# Nanobody mutations at the PrtN interface

The target is the pyocin activator protein PrtN from Acinetobacter.

Target sequence: MNSVRSKASQMMPSAIDIGLMLAMQYKRAIVPLALIIEDYMPHLSLKTANQRASKCDLPFPCFKIDGERSEYFVHLTEIATWLESLQKTSKQNWENIRC

Starting nanobody, numbered sequentially along the chain: QVQLQESGGGLVQAGGSLRLSCAASGYTSSINTMGWYRQAPGKEREFVAAISSLGTTNYADSVKGRFTISRDNAKNTVYLQMNSLKPEDTAVYYCAAKDIGSTRPDYWGQGTQVTVSS

This is the structural model for those sequences.
Amino acid sequence: MNSVRSKASQMMPSAIDIGLMLAMQYKRAIVPLALIIEDYMPHLSLKTANQRASKCDLPFPCFKIDGERSEYFVHLTEIATWLESLQKTSKQNWENIRC
Amino acid sequence: QVQLQESGGGLVQAGGSLRLSCAASGYTSSINTMGWYRQAPGKEREFVAAISSLGTTNYADSVKGRFTISRDNAKNTVYLQMNSLKPEDTAVYYCAAKDIGSTRPDYWGQGTQVTVSS
């Protein structure tokens, strides 16, 4: 069948889907860093993740609601921005290899 | 391609206040986070405060409650209001910016000296 190219080039569902997917998964605007690490960066221990958060050494900004508790949180939109950037880098690397 | 220009440093007595400014110019559309780091003599550069394009703020524990970071999107400028300054806050303060997805700052300013006398 004939024109598969136009279908693929006109759709950008992954960019929209990333934000929607995260909203459906977490159902909250602010997510504990521990959950993000568990789901997306499982190679990091929570101790290491907290150390990086305290030095602004993660690819997304983190914050504390209550300094007494020390738990870090992340706005879900920052995670969406990060994941979208990974998608773009991955696609660019693939295109660069073929060229 | 991104230039950061700090201003507002100086000498102040303990308990006093200063406001630092950092204006970003050039190719600023890729910047997600802007913030401040500092380096005291003989010490490593350390994180002070950051603010994201969405307005999310993060502070080092040593400055929380005394320093406030803010941004003026129209001017591509971030500010660090430093209150209740202590001699331990004496350092060169650097503005820094991260591109989207970067773990560490991609761009640095030249630094501005803050000196807090007893």

All complexes described here are computer models, and the binding outcomes are predicted from them rather than measured.

## The CDR loops and the target surface from C56 to S85

Design 1 introduces N32S, T56D and S102Y into the starting nanobody and is a poorer predicted binder. Binder T56 in CDR2 originally rests against target F63 and H75, while N32 in CDR1 and S102 in CDR3 only graze the target. The mutant has no reliable placement. An aspartate near target E78 could be repelled, but the three effects cannot be separated. The starting sequence remains the incumbent, the best design so far.

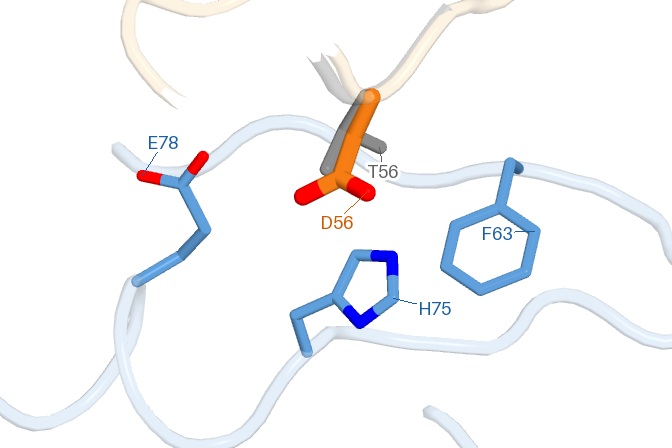
T56D is overlaid on the earlier pose near target F63, H75 and E78, with the old side chain gray, the new one orange and target residues blue. In every panel, a dashed line is a polar contact in that particular model; the text counts only contacts that most of the models share.

Design 2 carries S102Y alone and is less likely to bind, by the model. The serine lightly touches target L58 and P59, and with tyrosine the complex becomes uncertain. This mutation is thus harmful by itself, perhaps because the ring needs more room than the site offers.

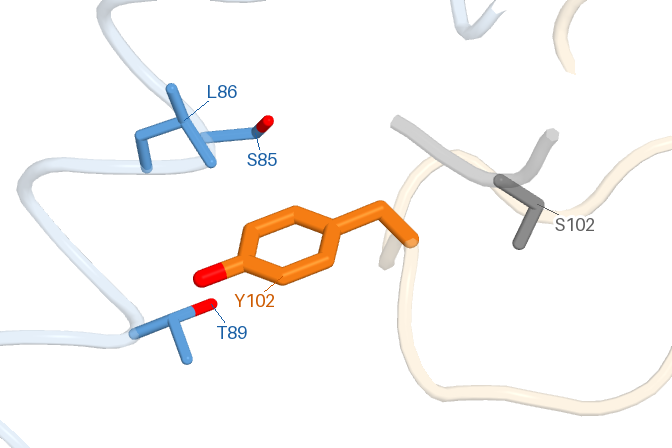
S102Y is overlaid on the earlier pose beside target S85, L86 and T89.

Design 3, G101Y, is a poorer predicted binder than the incumbent. This CDR3 glycine skims target P59, W82 and S85, and the tyrosine variant finds no dependable pose. A side chain here may crowd the target or restrict a backbone shape that glycine allows.

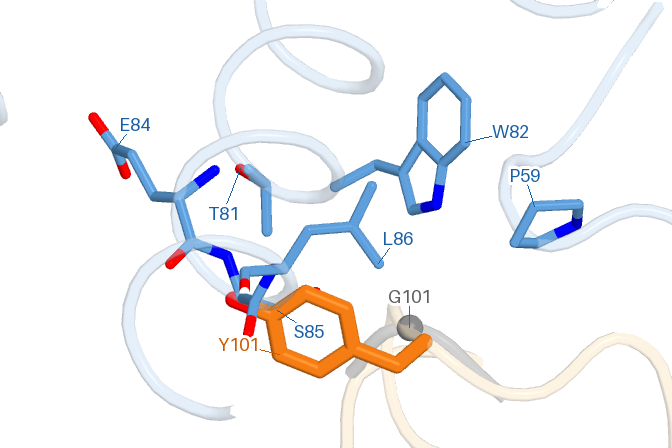
G101Y is overlaid on the earlier pose among target P59, T81, W82 and S85.

Design 4 combines T33A, L54N and K98V and is less likely to bind, by the model. In the incumbent, binder T33 brushes target P61, L54 lies against target T77 and E78, and K98 hydrogen-bonds to the backbone of target C56 and L58. Valine has no side-chain donor to replace the lysine's. That is a plausible cause, although the mutant's pose is unresolved and no mutation is isolated.

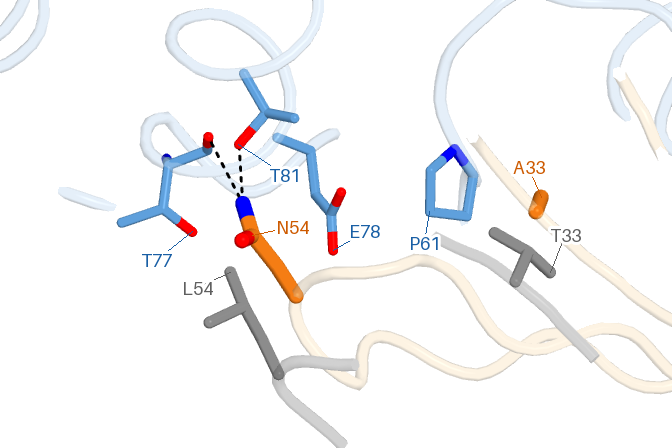
L54N and T33A are shown with target P61, T77, E78 and T81.

With G101V, design 5 is a poorer predicted binder. Valine is much smaller than tyrosine, yet it too leaves the complex uncertain. Even a modest branched side chain appears to fit less well than glycine beside target P59, W82 and S85.

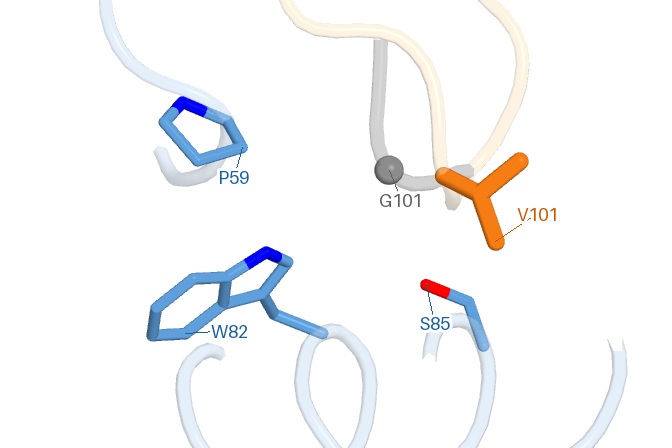
G101V is overlaid on the earlier pose next to target P59, W82 and S85.

Design 6 makes S102L and is less likely to bind, by the model. Leucine might seem suited to the nonpolar target L58 and P59, but no trustworthy pose emerges. Together with the tyrosine result, this suggests a need for a small residue, or for serine's particular role in the loop.

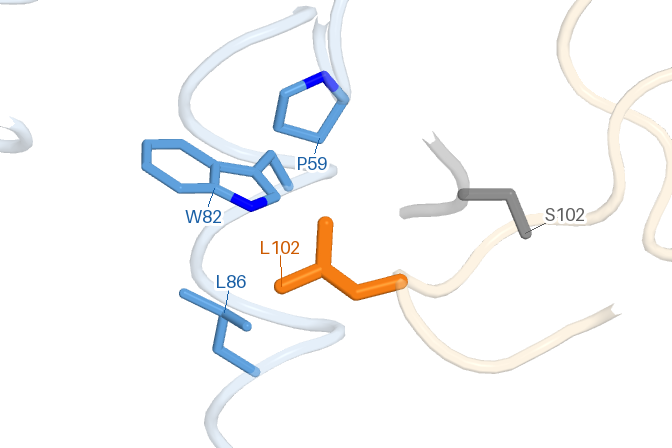
S102L is overlaid on the earlier pose near target P59, W82 and L86.

Design 7, I100P, is a better predicted binder and becomes the incumbent. Proline sits against target T81 just as isoleucine does, while binder R104 loses its close packing with target D57. The contacts do not explain the gain. Proline restricts the backbone and may help hold CDR3 in a useful shape.

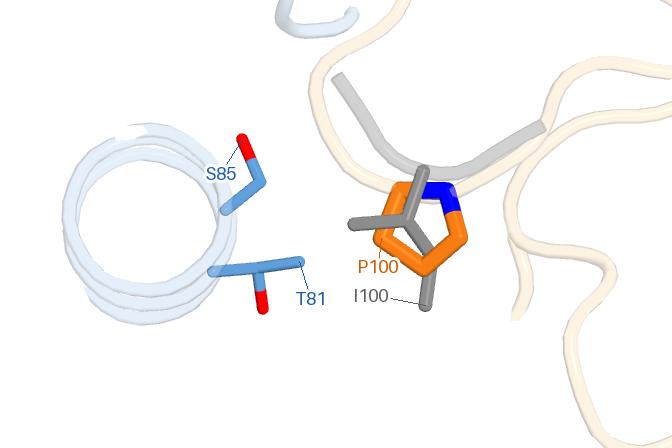
I100P is shown beside target T81 and S85.

## The target loop from C56 to C62

Design 8 adds A50I, N58W and S102R and is a much poorer predicted binder. In the incumbent's CDR2, A50 fits against target C56 and N58 hydrogen-bonds to the backbone of target A53 and C62. All three replacements are larger, and the model cannot place the mutant with confidence. Crowding along the target loop is a reasonable inference, though it cannot be assigned to one position.

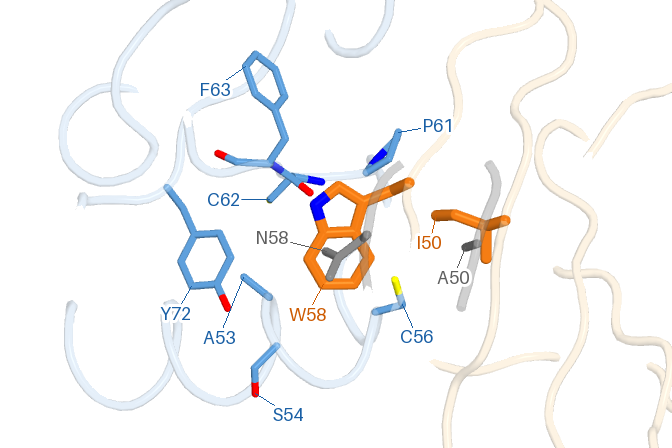
N58W and A50I are shown with target A53, C56, P61, C62 and F63.

With T103Y, design 9 is more likely to bind, by the model, and is carried forward. The CDR3 threonine contacts target D57 and L58, whereas tyrosine spreads across target M41, L58 and P59. Its ring probably benefits from covering this nonpolar patch. The gain comes despite binder K64 moving near the like-charged target K64.

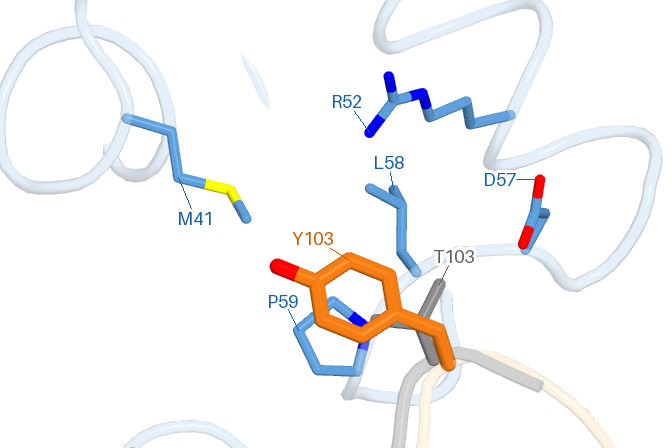
T103Y is shown among target M41, R52, D57, L58 and P59.

Design 10, Y103G, is a much poorer predicted binder. Glycine removes the side chain that covers target M41, L58 and P59, and the pose is no longer well defined. The result supports a major role for packing here, although extra loop flexibility may also contribute.

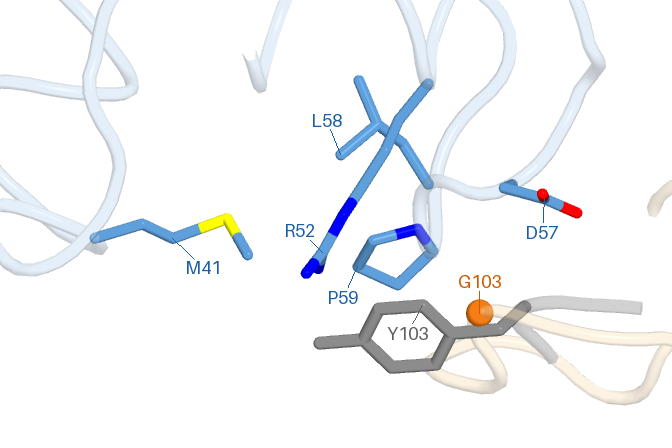
Y103G is shown with target M41, R52, D57, L58 and P59.

## CDR1, CDR2 and the target region around E78

Design 11 brings together N32Y, T56N and G101K and is less likely to bind, by the model. Binder N56 trades the threonine's contact with target F63 for hydrogen bonds and packing with target H75 and E78, and binder S52 gains a hydrogen bond to E78. Binder K101 reaches target T89 and bonds through its backbone to target S85. Position 32 makes no lasting contact as either residue. These added contacts do not account for the decline, but the other replacements of G101 also fare badly, which makes the lysine a suspect.

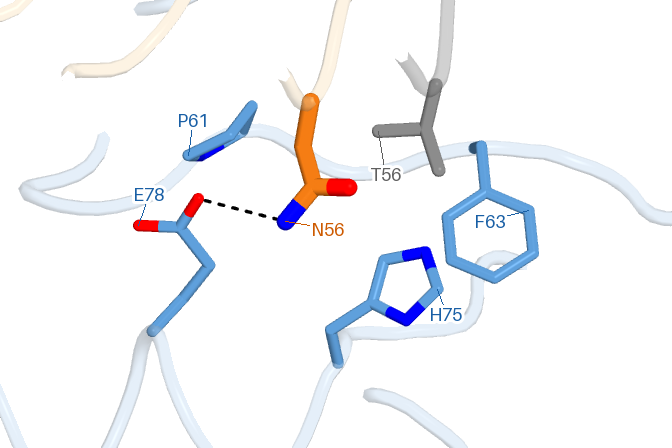
T56N is shown with target P61, F63, H75 and E78.

Design 12, with N32Y, T33I and T56N, is a better predicted binder and replaces design 9 as the incumbent. Binder N56 again hydrogen-bonds to target H75 and E78, and S52 to E78. This time binder Y32 also engages, bonding to target E78 and leaning on T81. Binder I33 meets target F60, where threonine only brushes P61. Hydroxyl and amide donors suit the E78 carboxylate, and isoleucine suits the phenyl ring. The design differs from the previous one only in having I33 and keeping G101, so one or both of those choices account for the difference.

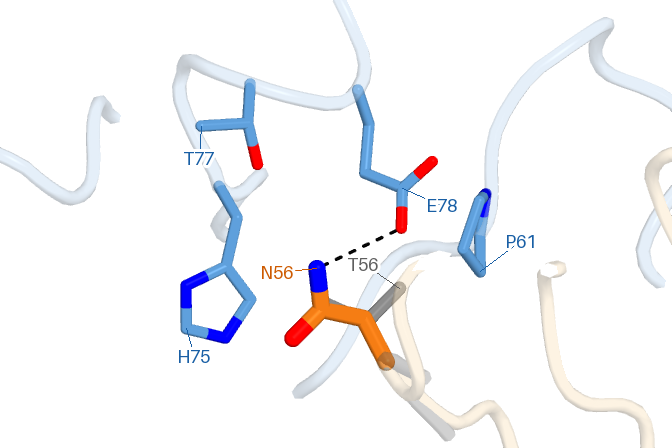
T56N is shown near target P61, H75, T77 and E78, with the old binder overlaid on the new pose.

## The central target loop and its flanks

Design 13 makes I33N, P100V and Y103D and is far less likely to bind, by the model. Its pose is unresolved. The incumbent's I33 lies against target F60, and its Y103 covers target M41, D57, L58 and P59, while P100 only grazes target S85. Polar replacements probably serve the two largely nonpolar sites badly, and aspartate would also bring a negative charge near target D57. The individual costs are unknown.

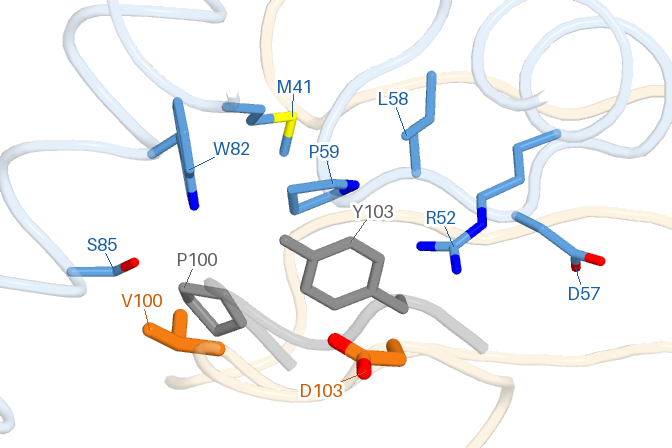
Y103D and P100V are overlaid on the earlier pose with target M41, D57, L58, P59, W82 and S85.

Design 14, carrying S52I, P100L and S102P, is a much poorer predicted binder. Binder S52 nestles against target P61 and hydrogen-bonds to target E78, which the isoleucine side chain cannot do. Positions 100 and 102 have only light contacts, but moving the proline between them could reshape CDR3. With no dependable pose, either explanation remains open.

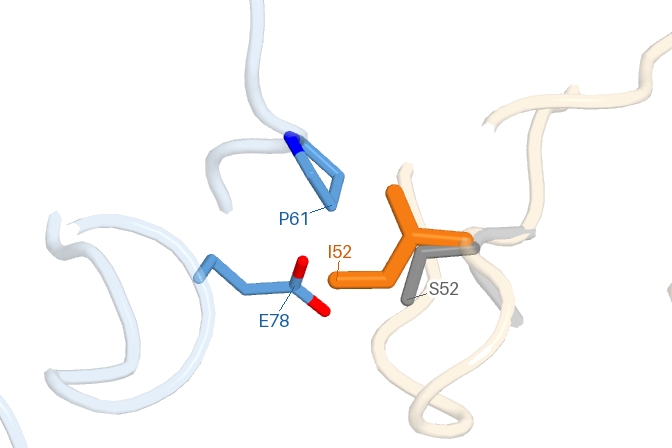
S52I is overlaid on the earlier pose beside target P61 and E78.

With I33P, T57K and R104G, design 15 is far less likely to bind, by the model, and again cannot be placed reliably. Glycine eliminates the salt bridge between binder R104 and target D57. Proline may distort CDR1 where I33 meets target F60, and lysine adds bulk and charge where binder T57 skims target P61, C62 and F63. Any of these could contribute.

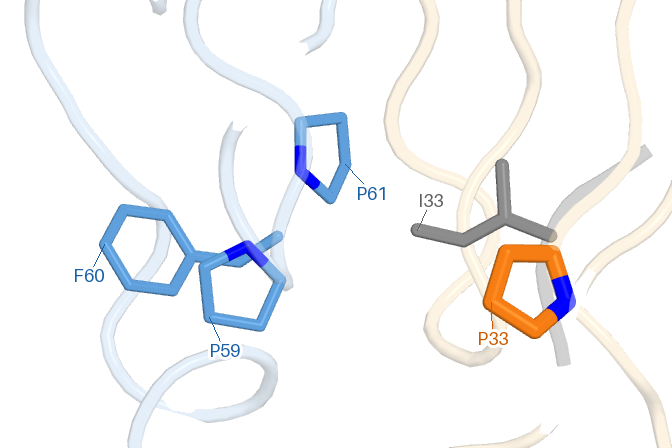
I33P is overlaid on the earlier pose near target P59, F60 and P61.

## The edge of CDR1

Design 16, S29D, is about as likely to bind as the incumbent, by the model. Neither serine nor aspartate holds a contact with the target, which is consistent with the neutral result. Elsewhere, a salt bridge between binder D61 and target K64 disappears without evident cost. Design 12 remains the incumbent.

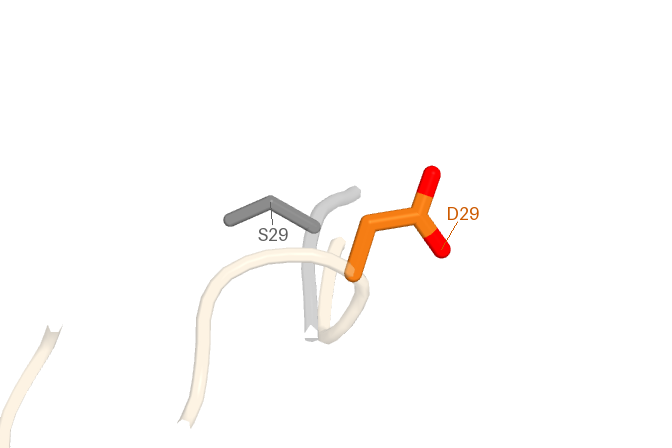
S29D is shown with no target residue close enough to draw.

## The target helix at T81 and the patch at M41

Design 17 combines L54N, N58G and P100L and is a better predicted binder, becoming the incumbent. Binder N54 hydrogen-bonds to target T81 in place of leucine's packing against T77 and E78. Binder L100 lies along target T81 and S85, extending proline's light touch. Binder G58 gives up the asparagine's hydrogen bond to the target C62 backbone and only skims P61 and C62. Nearby, binder Y32 gains packing with target E78, and N56 exchanges target H75 for T77 as a bonding partner.

A closer fit to the target helix may outweigh the lost contacts, but no single mutation can be credited. L54N and P100L also occur in designs 4 and 14, respectively, so their value has to be judged with the mutations that accompany them.

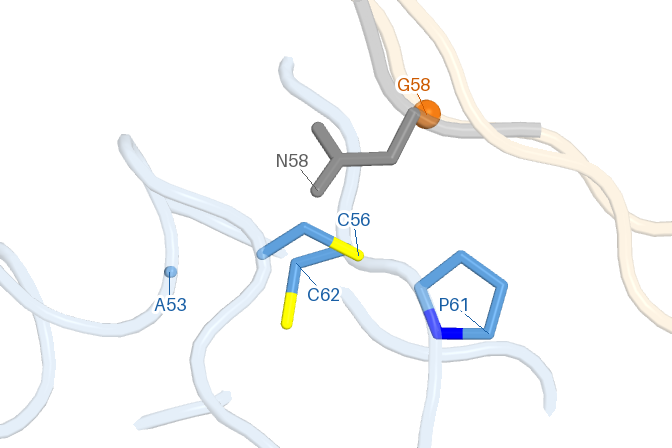
N58G is shown with target A53, C56, P61 and C62.

Design 18 makes G58N, L100P and Y103M and is less likely to bind, by the model. The restored binder N58 contacts target P61 and C62 and bonds to the backbone of target A53, while P100 retains only a glancing contact with target S85. Methionine covers the same target residues as Y103 but lacks its backbone-to-backbone hydrogen bond with target L58. Framework residues D61 and K64 also lose their links to target K64. The flexible methionine may anchor CDR3 less firmly, although the two reversions could equally be responsible.

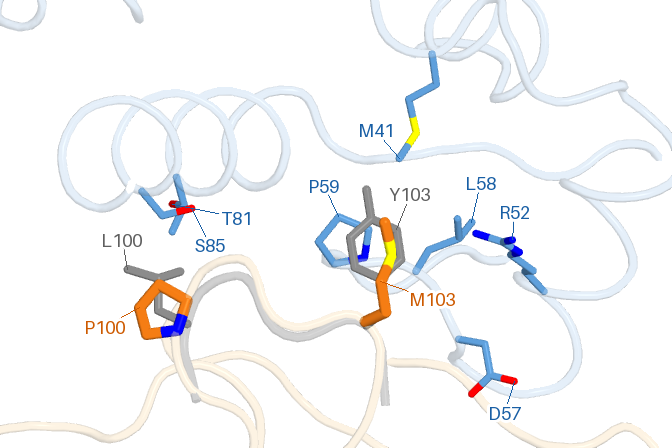
Y103M and L100P are shown with target M41, D57, L58, P59, T81 and S85.

Design 19, with Y32L, N54S and Y103I, is a much poorer predicted binder. Binder L32 keeps its contact with target T81 but has no hydroxyl to bond to target E78. The shorter S54 loses the hydrogen bond to T81. Binder I103 meets only target D57, giving up M41, L58 and P59, and binder L100 slips from T81. Weakening the helix and loop contacts together probably explains the size of the decline.

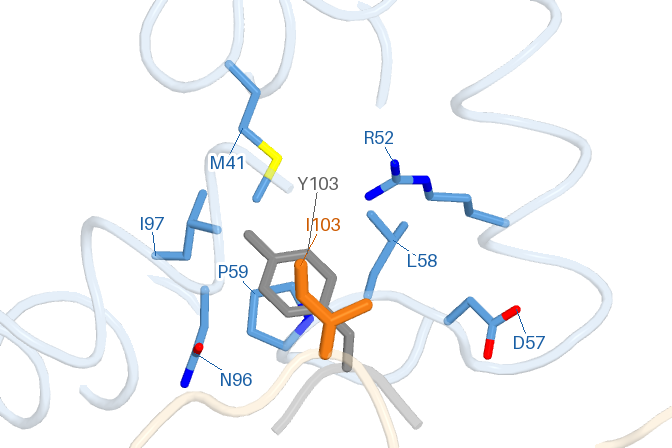
Y103I is shown among target M41, R52, D57, L58 and P59.

## What the predictions favor against PrtN

Design 17 is the best overall. It is a far better predicted binder than the starting nanobody, has a confidently modeled interface, and carries N32Y, T33I, L54N, T56N, N58G, I100L and T103Y.

Final sequence: QVQLQESGGGLVQAGGSLRLSCAASGYTSSIYIMGWYRQAPGKEREFVAAISSNGNTGYADSVKGRFTISRDNAKNTVYLQMNSLKPEDTAVYYCAAKDLGSYRPDYWGQGTQVTVSS

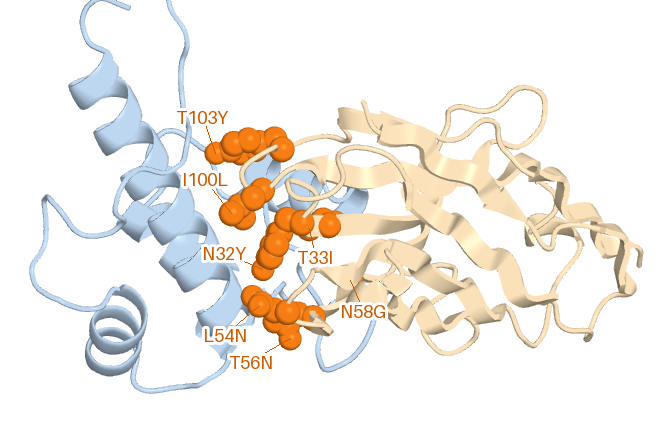
The final complex is shown with the target pale blue, the binder pale orange and the side chains that differ from the start as orange spheres.

Along the target loop, the predictions favor nonpolar coverage supported by polar anchors. The clearest preference, backed by single mutations, is for tyrosine at binder position 103, covering target M41, L58 and P59. Binder I33 meets target F60, and framework F47 rests on target K55 and C56. Binder K98 donates hydrogen bonds to the backbone of target C56 and L58, while binder R104 and D61 form salt bridges with target D57 and K64, respectively.

At the target helix, the predictions favor neutral hydrogen-bond donors. Binder Y32, S52 and N56 surround target E78, and N54 bonds to target T81, with the nonpolar L100 lying along T81 and S85. Support for these residues comes mainly from combined mutations, so the arrangement is better established than any one member.

The predictions disfavor replacing binder G101 or enlarging S102, even though both barely contact the target. Designs that add bulk at binder positions 50 and 58, give up the tyrosine at 103, or remove the polar groups of Y32, S52, K98 or R104 are also poorer predicted binders, though most of these changes are tested only in combination.